Engineer: The target is a bacterial CULT domain-containing protein.

Target sequence: MGGREASATRPAPRSARRAPPGGRESGGPQAGPGPGAARLAAEEPWIRCRACGAGVARGADRIAVGGRHRHRFANPYGIVFEIGCFAAADGCLAVGRPTEEFTWFSGHAWQVGVCAACRTHLGWRFASAAGGCFFGLILERLVEPPAA

Starting binder sequence: MSKNKITQTVVKEIIKEMKKKGFSSKEEIEENKELFNEHRDEYIKIALKLIKENGVPEEEIEEFLEDALLVVHAIFTEGRPGKAQ

Predicted complex (target, then binder):
Amino acid sequence: MGGREASATRPAPRSARRAPPGGRESGGPQAGPGPGAARLAAEEPWIRCRACGAGVARGADRIAVGGRHRHRFANPYGIVFEIGCFAAADGCLAVGRPTEEFTWFSGHAWQVGVCAACRTHLGWRFASAAGGCFFGLILERLVEPPAA
Amino acid sequence: MSKNKITQTVVKEIIKEMKKKGFSSKEEIEENKELFNEHRDEYIKIALKLIKENGVPEEEIEEFLEDALLVVHAIFTEGRPGKAQ
């Protein structure tokens, strides 16, 4: 009665670095949640990394910060970014030490955000001391699903 | 230690070494590209040492190195929010 060891020891192949997070499941929800959780997952397609196609965020994760979803900011080199604000971005990995230095959102420390699969720079995670956080994602580096 | 934590550790140490050599910003790298490139092998050696010390299998080392270098590049080129322009 040895169990199923073969699948648990597979090394992380390069395709795993490129695969969408959470999007590989064959539509099976966790055993605990009822049909409502499966319906939500099936109805909300991924917003994807333009460079590699991995799932980064969902449309339901869009939020307004400072009264708007979209913001245009320049960095110190004069590169203009148009970012969209998201409450969550499961496919975006925050990296580096949080800092408020030159932040675009007062009271929020930022970390660089990269695609969890391919490491393309997708934006920033902003976190406040009050406990709130959000992602500012560079919209031209994402592929949004077609309008319903 | 997770892959993402190992990558963050490597990135932090590369950034620390770059700052010691006077490379704290994209402008400083661009002003002294030849000198920065002379030290590039040292940054790669630091990365490889840390990756191996954290027990990364040999077949995964290139992946961790590539990930770390991509993150460092993002931090130094486009990754700094700025004051309003």

Analyst: Every structure and outcome here is predicted, and none comes from measurement.

Engineer: The first mutant has D to E at position 67, V to I at position 71 and P to M at position 81. What would you expect that to do to binding?

Analyst: Probably weaken it. Binder positions 67 and 71 lie in helix 4, and 81 in the loop after it. Neither design has a reliably modelled placement on the target, so contacts offer no explanation. The starting design remains the incumbent.

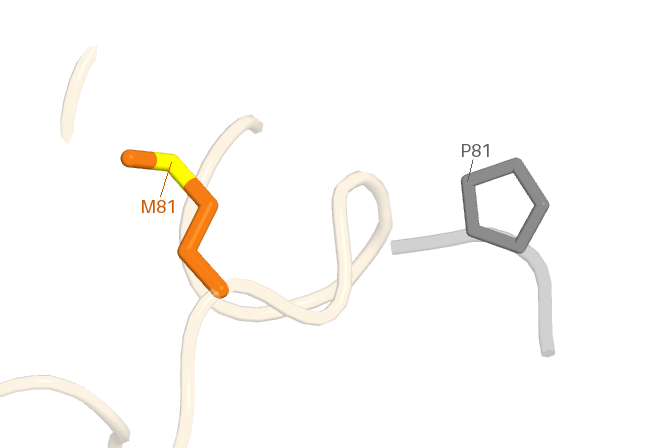
P to M at position 81, with the old binder laid onto the new pose; old side chains are gray, new ones orange and target residues blue, though none is close enough to draw here. The close-ups each come from a single predicted structure, whose polar contacts are dashed; the text counts only contacts that most of the models share.

Engineer: Claim: P to M at position 81 alone gives a better predicted binder than the incumbent. Agree or disagree?

Analyst: Disagree; it is predicted to bind worse. Methionine is longer and more flexible than proline, but with both placements uncertain, I cannot tie the result to that. The edit is dropped.

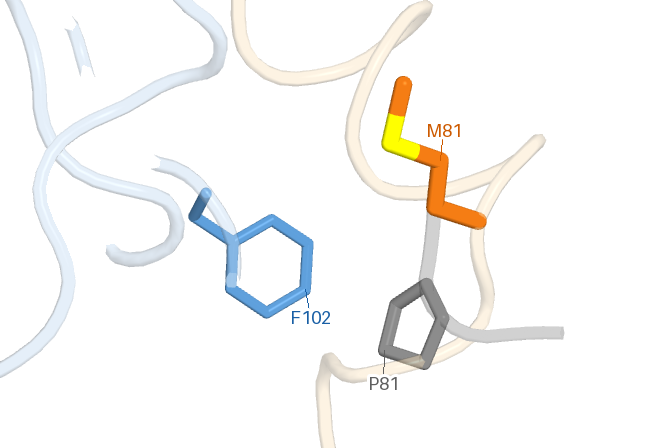
P to M at position 81 near target F102, with the old binder laid onto the new pose.

Engineer: Could D to E at position 67, by itself, boost affinity?

Analyst: Yes, it is predicted to. The binder now has a credible pose, with E67 resting against R119 in a target loop. Glutamate keeps the negative charge and adds a carbon, so the extra reach may help it meet the arginine. This mutant becomes the incumbent.

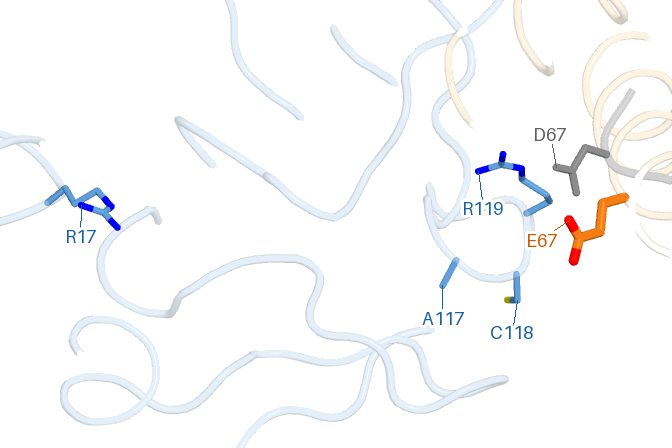
D to E at position 67, with target R17, A117, C118 and R119.

Engineer: Take E to Q at position 78, R to Q at position 80 and A to Y at position 84. Is predicted binding stronger or weaker?

Analyst: Much weaker, and the pose becomes uncertain. In the incumbent's loop, E78 lies against target F81, hydrogen-bonds to H121 and forms a salt bridge with R141, while its backbone bonds to N75. Binder R80 touches target F102, and A84 has no lasting partner. Neutral glutamine cannot keep the salt bridge, a plausible cost, though the edits share the blame. None is kept.

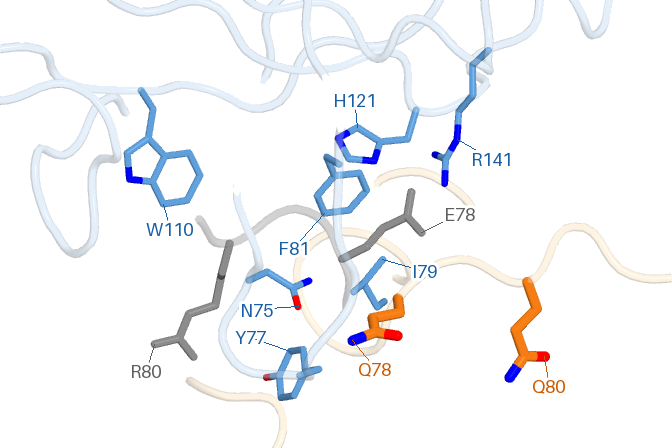
E to Q at position 78 and R to Q at position 80, laid onto the earlier pose near target N75, Y77, F81, H121 and R141.

Engineer: What would you expect from R to Q at position 80 alone?

Analyst: Probably weaker binding. The long arginine side chain leans on target F102, and with glutamine there is no dependable pose. That contact may help steady this version of the binder, so R80 stays. The drop is smaller than in the previous mutant, suggesting its other edits added harm.

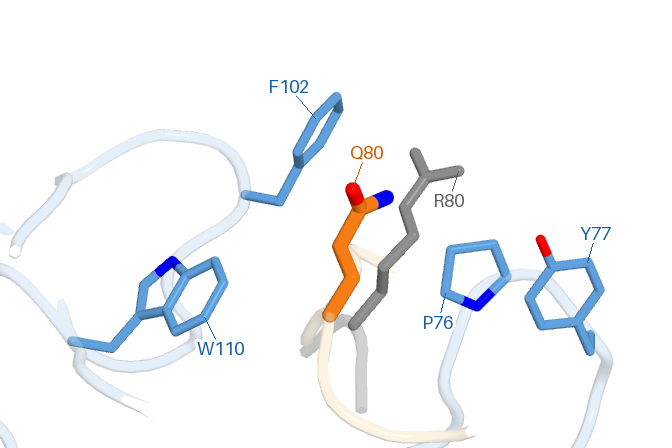
R to Q at position 80, with target P76, Y77, F102 and W110.

Engineer: Claim: K to E at position 12 improves predicted binding. Agree or disagree?

Analyst: Agree, it is predicted to bind better. K12, in binder helix 1, has no consistent contact, whereas E12 meets target G96. The next target residue is R97, so a negative charge may suit this area better than a positive one, although no salt bridge appears. E12 joins E67 in the incumbent.

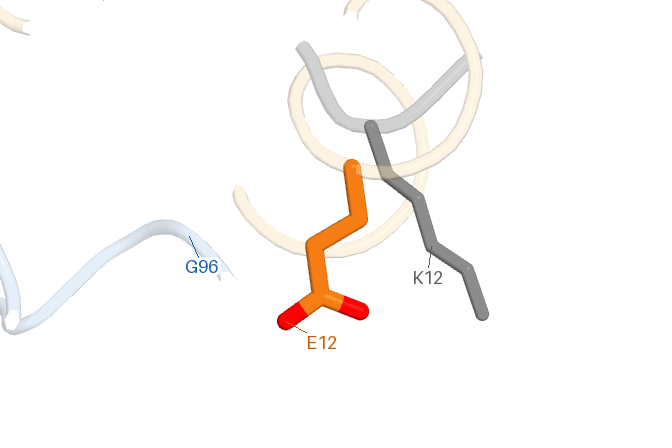
K to E at position 12, with target G96.

Engineer: Could K to W at position 3, E to P at position 78 and G to L at position 82 boost affinity together?

Analyst: No, they are predicted to reduce it sharply, leaving no trustworthy pose. Binder K3 only grazes target R119, but E78 bonds to H121 and R141, and G82 makes a backbone-to-backbone hydrogen bond with target F102. Proline removes the acid and stiffens the loop, while leucine adds bulk where there was no side chain. Either could disrupt the fit, and the tryptophan's share is unknown. The incumbent stands.

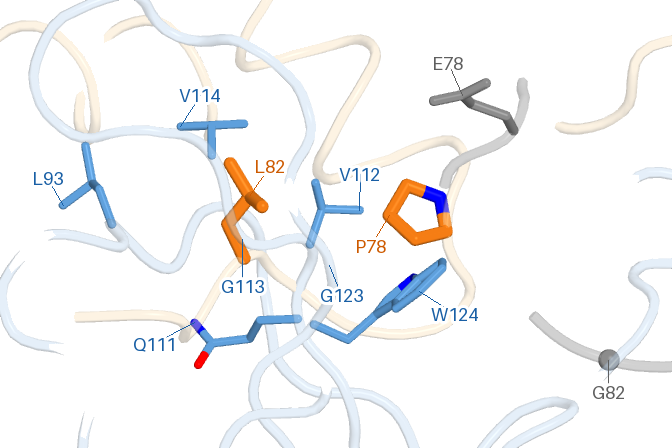
E to P at position 78 and G to L at position 82, laid onto the earlier pose near target L93, V112, V114 and W124.

Engineer: Now put P to M at position 81 into the current incumbent. Stronger or weaker?

Analyst: Stronger, by prediction. Binder P81 reaches only target W104 and W110. M81 keeps both and adds F102, T103, W124 and F126, filling a largely aromatic pocket that suits a flexible, nonpolar chain. The same edit hurt the starting design, so its benefit seems to depend on E67, E12 or both, perhaps because the binder is now positioned to use it. M81 is carried forward.

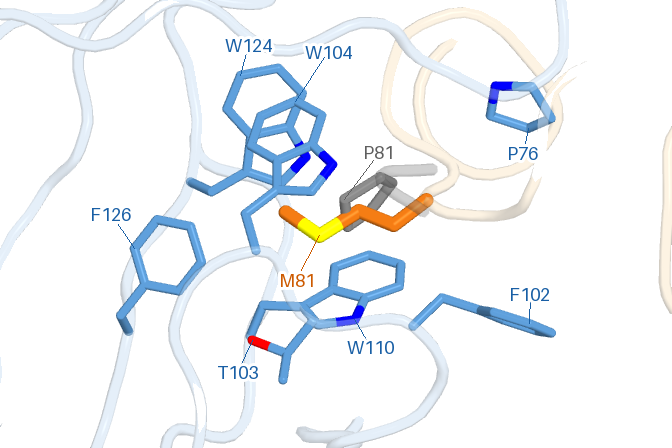
P to M at position 81, with target F102, T103, W104, W110, W124 and F126.

Engineer: What would you expect M to D at position 81 to do?

Analyst: Probably weaken binding a great deal. Methionine's spread of pocket contacts gives way to an unresolved placement. Aspartate is short and charged, so it would likely leave the pocket underfilled and lose favorable contact with water. M81 stays.

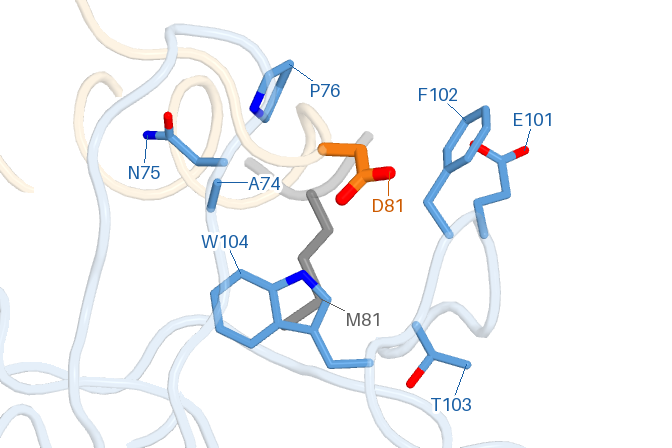
M to D at position 81, laid onto the earlier pose near target F102, T103 and W104.

Engineer: Claim: A to S at position 74, G to L at position 79 and G to P at position 82 make a better predicted binder. Agree or disagree?

Analyst: Disagree; it is predicted to bind far worse, with no clear pose. Binder A74 sits against target H121, the G79 backbone hydrogen-bonds to W124, and G82 now just brushes P76 and F102. Glycines allow tight turns, so replacing them may distort the loop that presents M81. Serine also makes a small nonpolar contact polar. These effects cannot be separated, and all three edits are discarded.

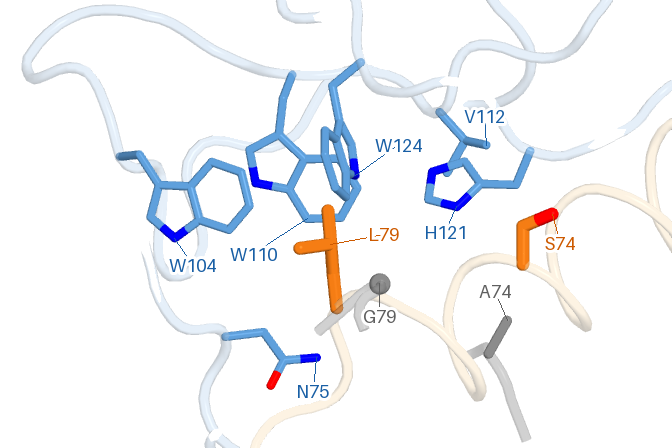
G to L at position 79 and A to S at position 74, with target N75, W104, W110, H121 and W124.

Engineer: Could V to D at position 71 boost affinity?

Analyst: No, it is predicted to reduce it. Binder V71 nestles against target V95, V114 and R119. D71 keeps V95 and forms a salt bridge with R119, but loses V114. Elsewhere, binder N4 and T7 lose their hydrogen bonds to R119, while K26 gains a backbone bond to target Y77. The new bridge seems poor compensation for placing a charge beside valines and displacing the arginine's other partners. V71 is retained.

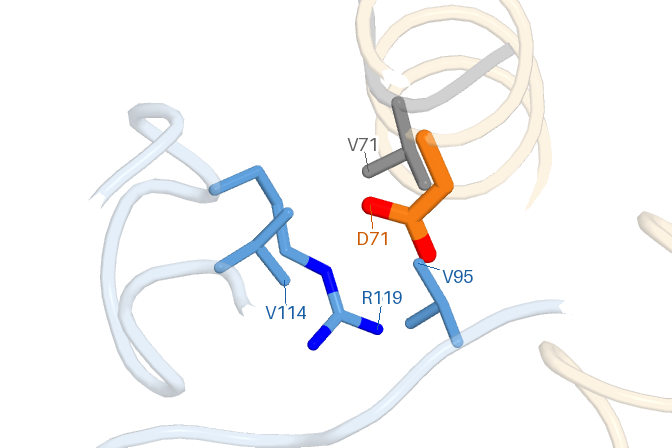
V to D at position 71, with target V95, V114 and R119.

Engineer: For M to F at position 81, is predicted binding stronger or weaker?

Analyst: Much weaker, and the model no longer settles on a pose. Phenylalanine might seem a natural partner for the target's tryptophans, but its rigid ring may not fit where methionine can bend. Together with the aspartate result, this suggests the pocket selects for shape as well as nonpolar character. The incumbent keeps M81.

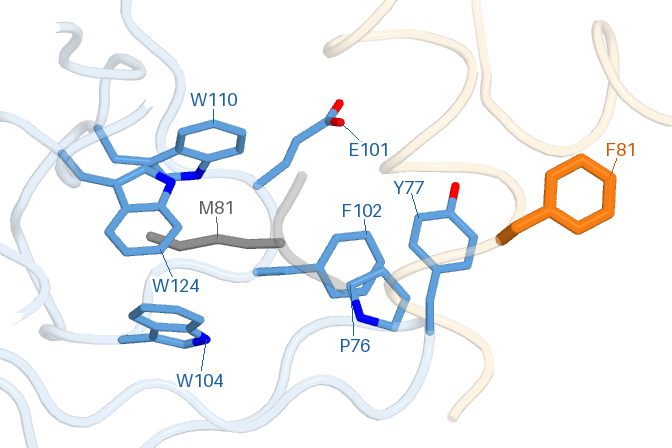
M to F at position 81, laid onto the earlier pose near target F102, W104, W110 and W124.

Engineer: What would you expect from Q to D at position 8, A to F at position 74 and T to E at position 77?

Analyst: Probably far weaker binding, without a convincing pose. Binder Q8 lies along target L93 and hydrogen-bonds to the backbone of A94 in the same strand, which the shorter aspartate may be unable to do. Phenylalanine could crowd target H121, where A74 fits. Binder T77 only skims target N75 and Y77. No single cause is isolated, and nothing carries forward.

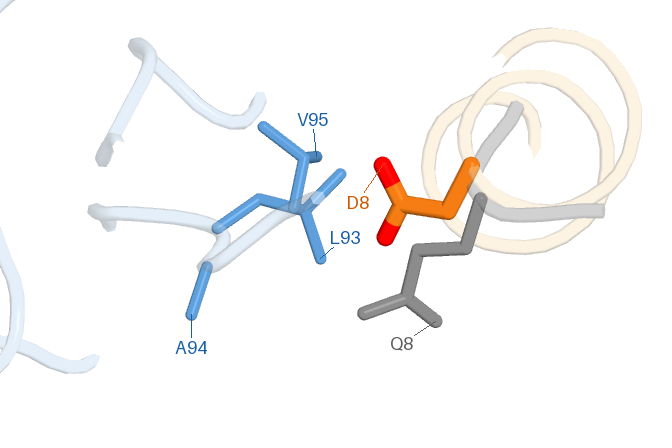
Q to D at position 8, laid onto the earlier pose near target L93, A94 and V95.

Engineer: Claim: N to Q at position 4 gives a better predicted binder. Agree or disagree?

Analyst: Disagree; it is predicted to bind far worse. In helix 1, N4 touches target L93 and hydrogen-bonds to R119. Q4 keeps the leucine contact but loses the bond. Both side chains carry an amide, so the extra carbon probably puts it out of position. N4 stays.

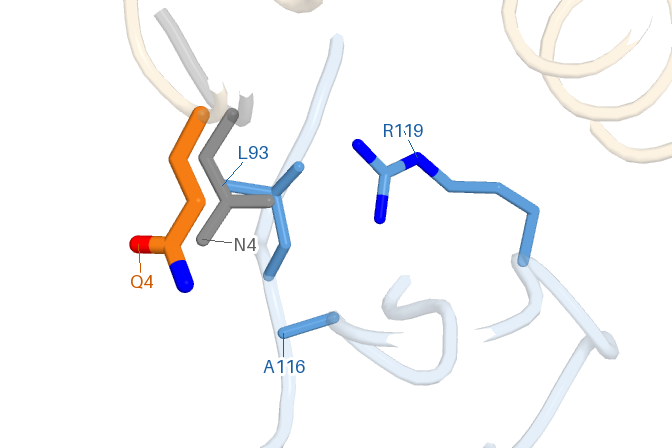
N to Q at position 4, with target L93, A116 and R119.

Engineer: Could T to D at position 7 boost affinity?

Analyst: No, the prediction is a large reduction. Binder T7 both hydrogen-bonds to target R119 and rests against it, while D7 holds no lasting contact. Binder N4 also loses target L93, and E27 loses its bond and contact with Y77, suggesting a wider shift. As at position 71, adding an acid near R119 does not pay off, so T7 remains.

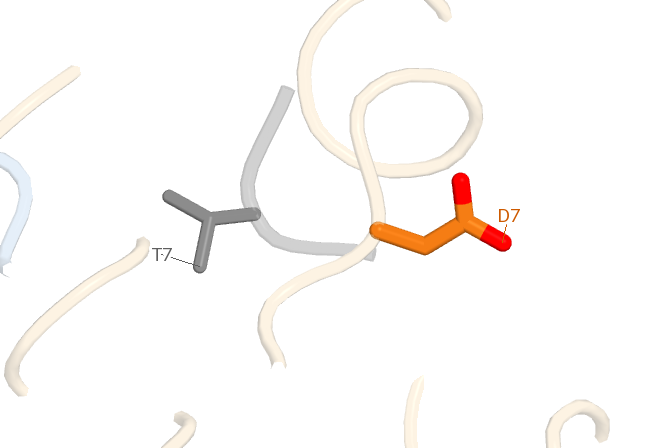
T to D at position 7, with the old binder laid onto the new pose and no target residue close enough to draw.

Engineer: With K to E at position 16, R to Q at position 80 and A to P at position 84, is predicted binding stronger or weaker?

Analyst: Stronger. Binder K16 has no steady partner, whereas E16 forms a salt bridge with target R97. Binder R80, by now hydrogen-bonded to target Y77, gives way to Q80 lying against P76. P84 gives up alanine's faint contacts with target N75 and P76. The salt bridge is a plausible contributor, but no mutant isolates it. Q80 hurt an earlier incumbent, so it may help here or merely be tolerated. All three edits are kept.

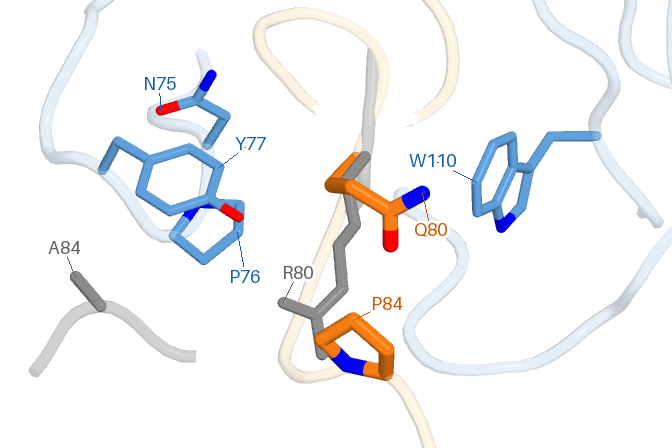
R to Q at position 80 and A to P at position 84, with target N75, P76, Y77 and W110.

Engineer: Which design is best overall?

Analyst: That last mutant, carrying E12, E16, E67, Q80, M81 and P84. It is predicted to bind far better than the start, with a confidently modelled interface.

Final binder sequence: MSKNKITQTVVEEIIEEMKKKGFSSKEEIEENKELFNEHRDEYIKIALKLIKENGVPEEEIEEFLEEALLVVHAIFTEGQMGKPQ

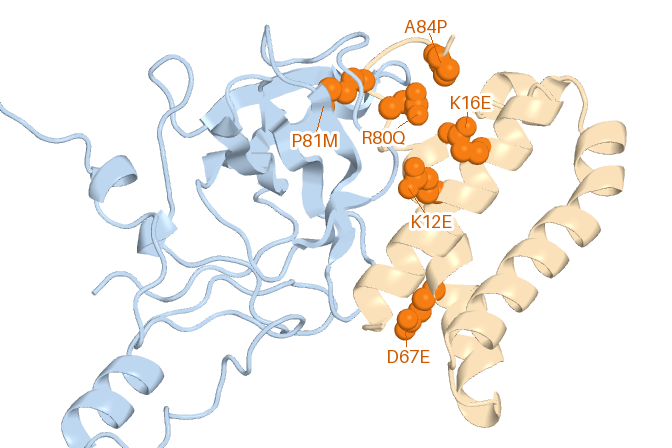
The final complex, with the target pale blue, the binder pale orange and side chains that differ from the start as orange spheres.

Engineer: What does this target want from a binder?

Analyst: The predictions favor a flexible, nonpolar methionine at binder position 81, filling the target's aromatic pocket once the binder is suitably placed. Around target R119, they favor precisely sized neutral hydrogen-bonding groups at binder N4 and T7, glutamate at 67 and nonpolar valine at 71. Acids at binder 12 and 16 appear to suit the area around target R97.

With evidence only from combined edits, they also favor keeping binder E78 for target H121 and R141, Q8 for the A94 backbone, a small alanine at 74, and glycines at 79 and 82. They disfavor aspartate or phenylalanine at 81, a longer amide at 4, and aspartate at 7 or 71, even when it gains a salt bridge.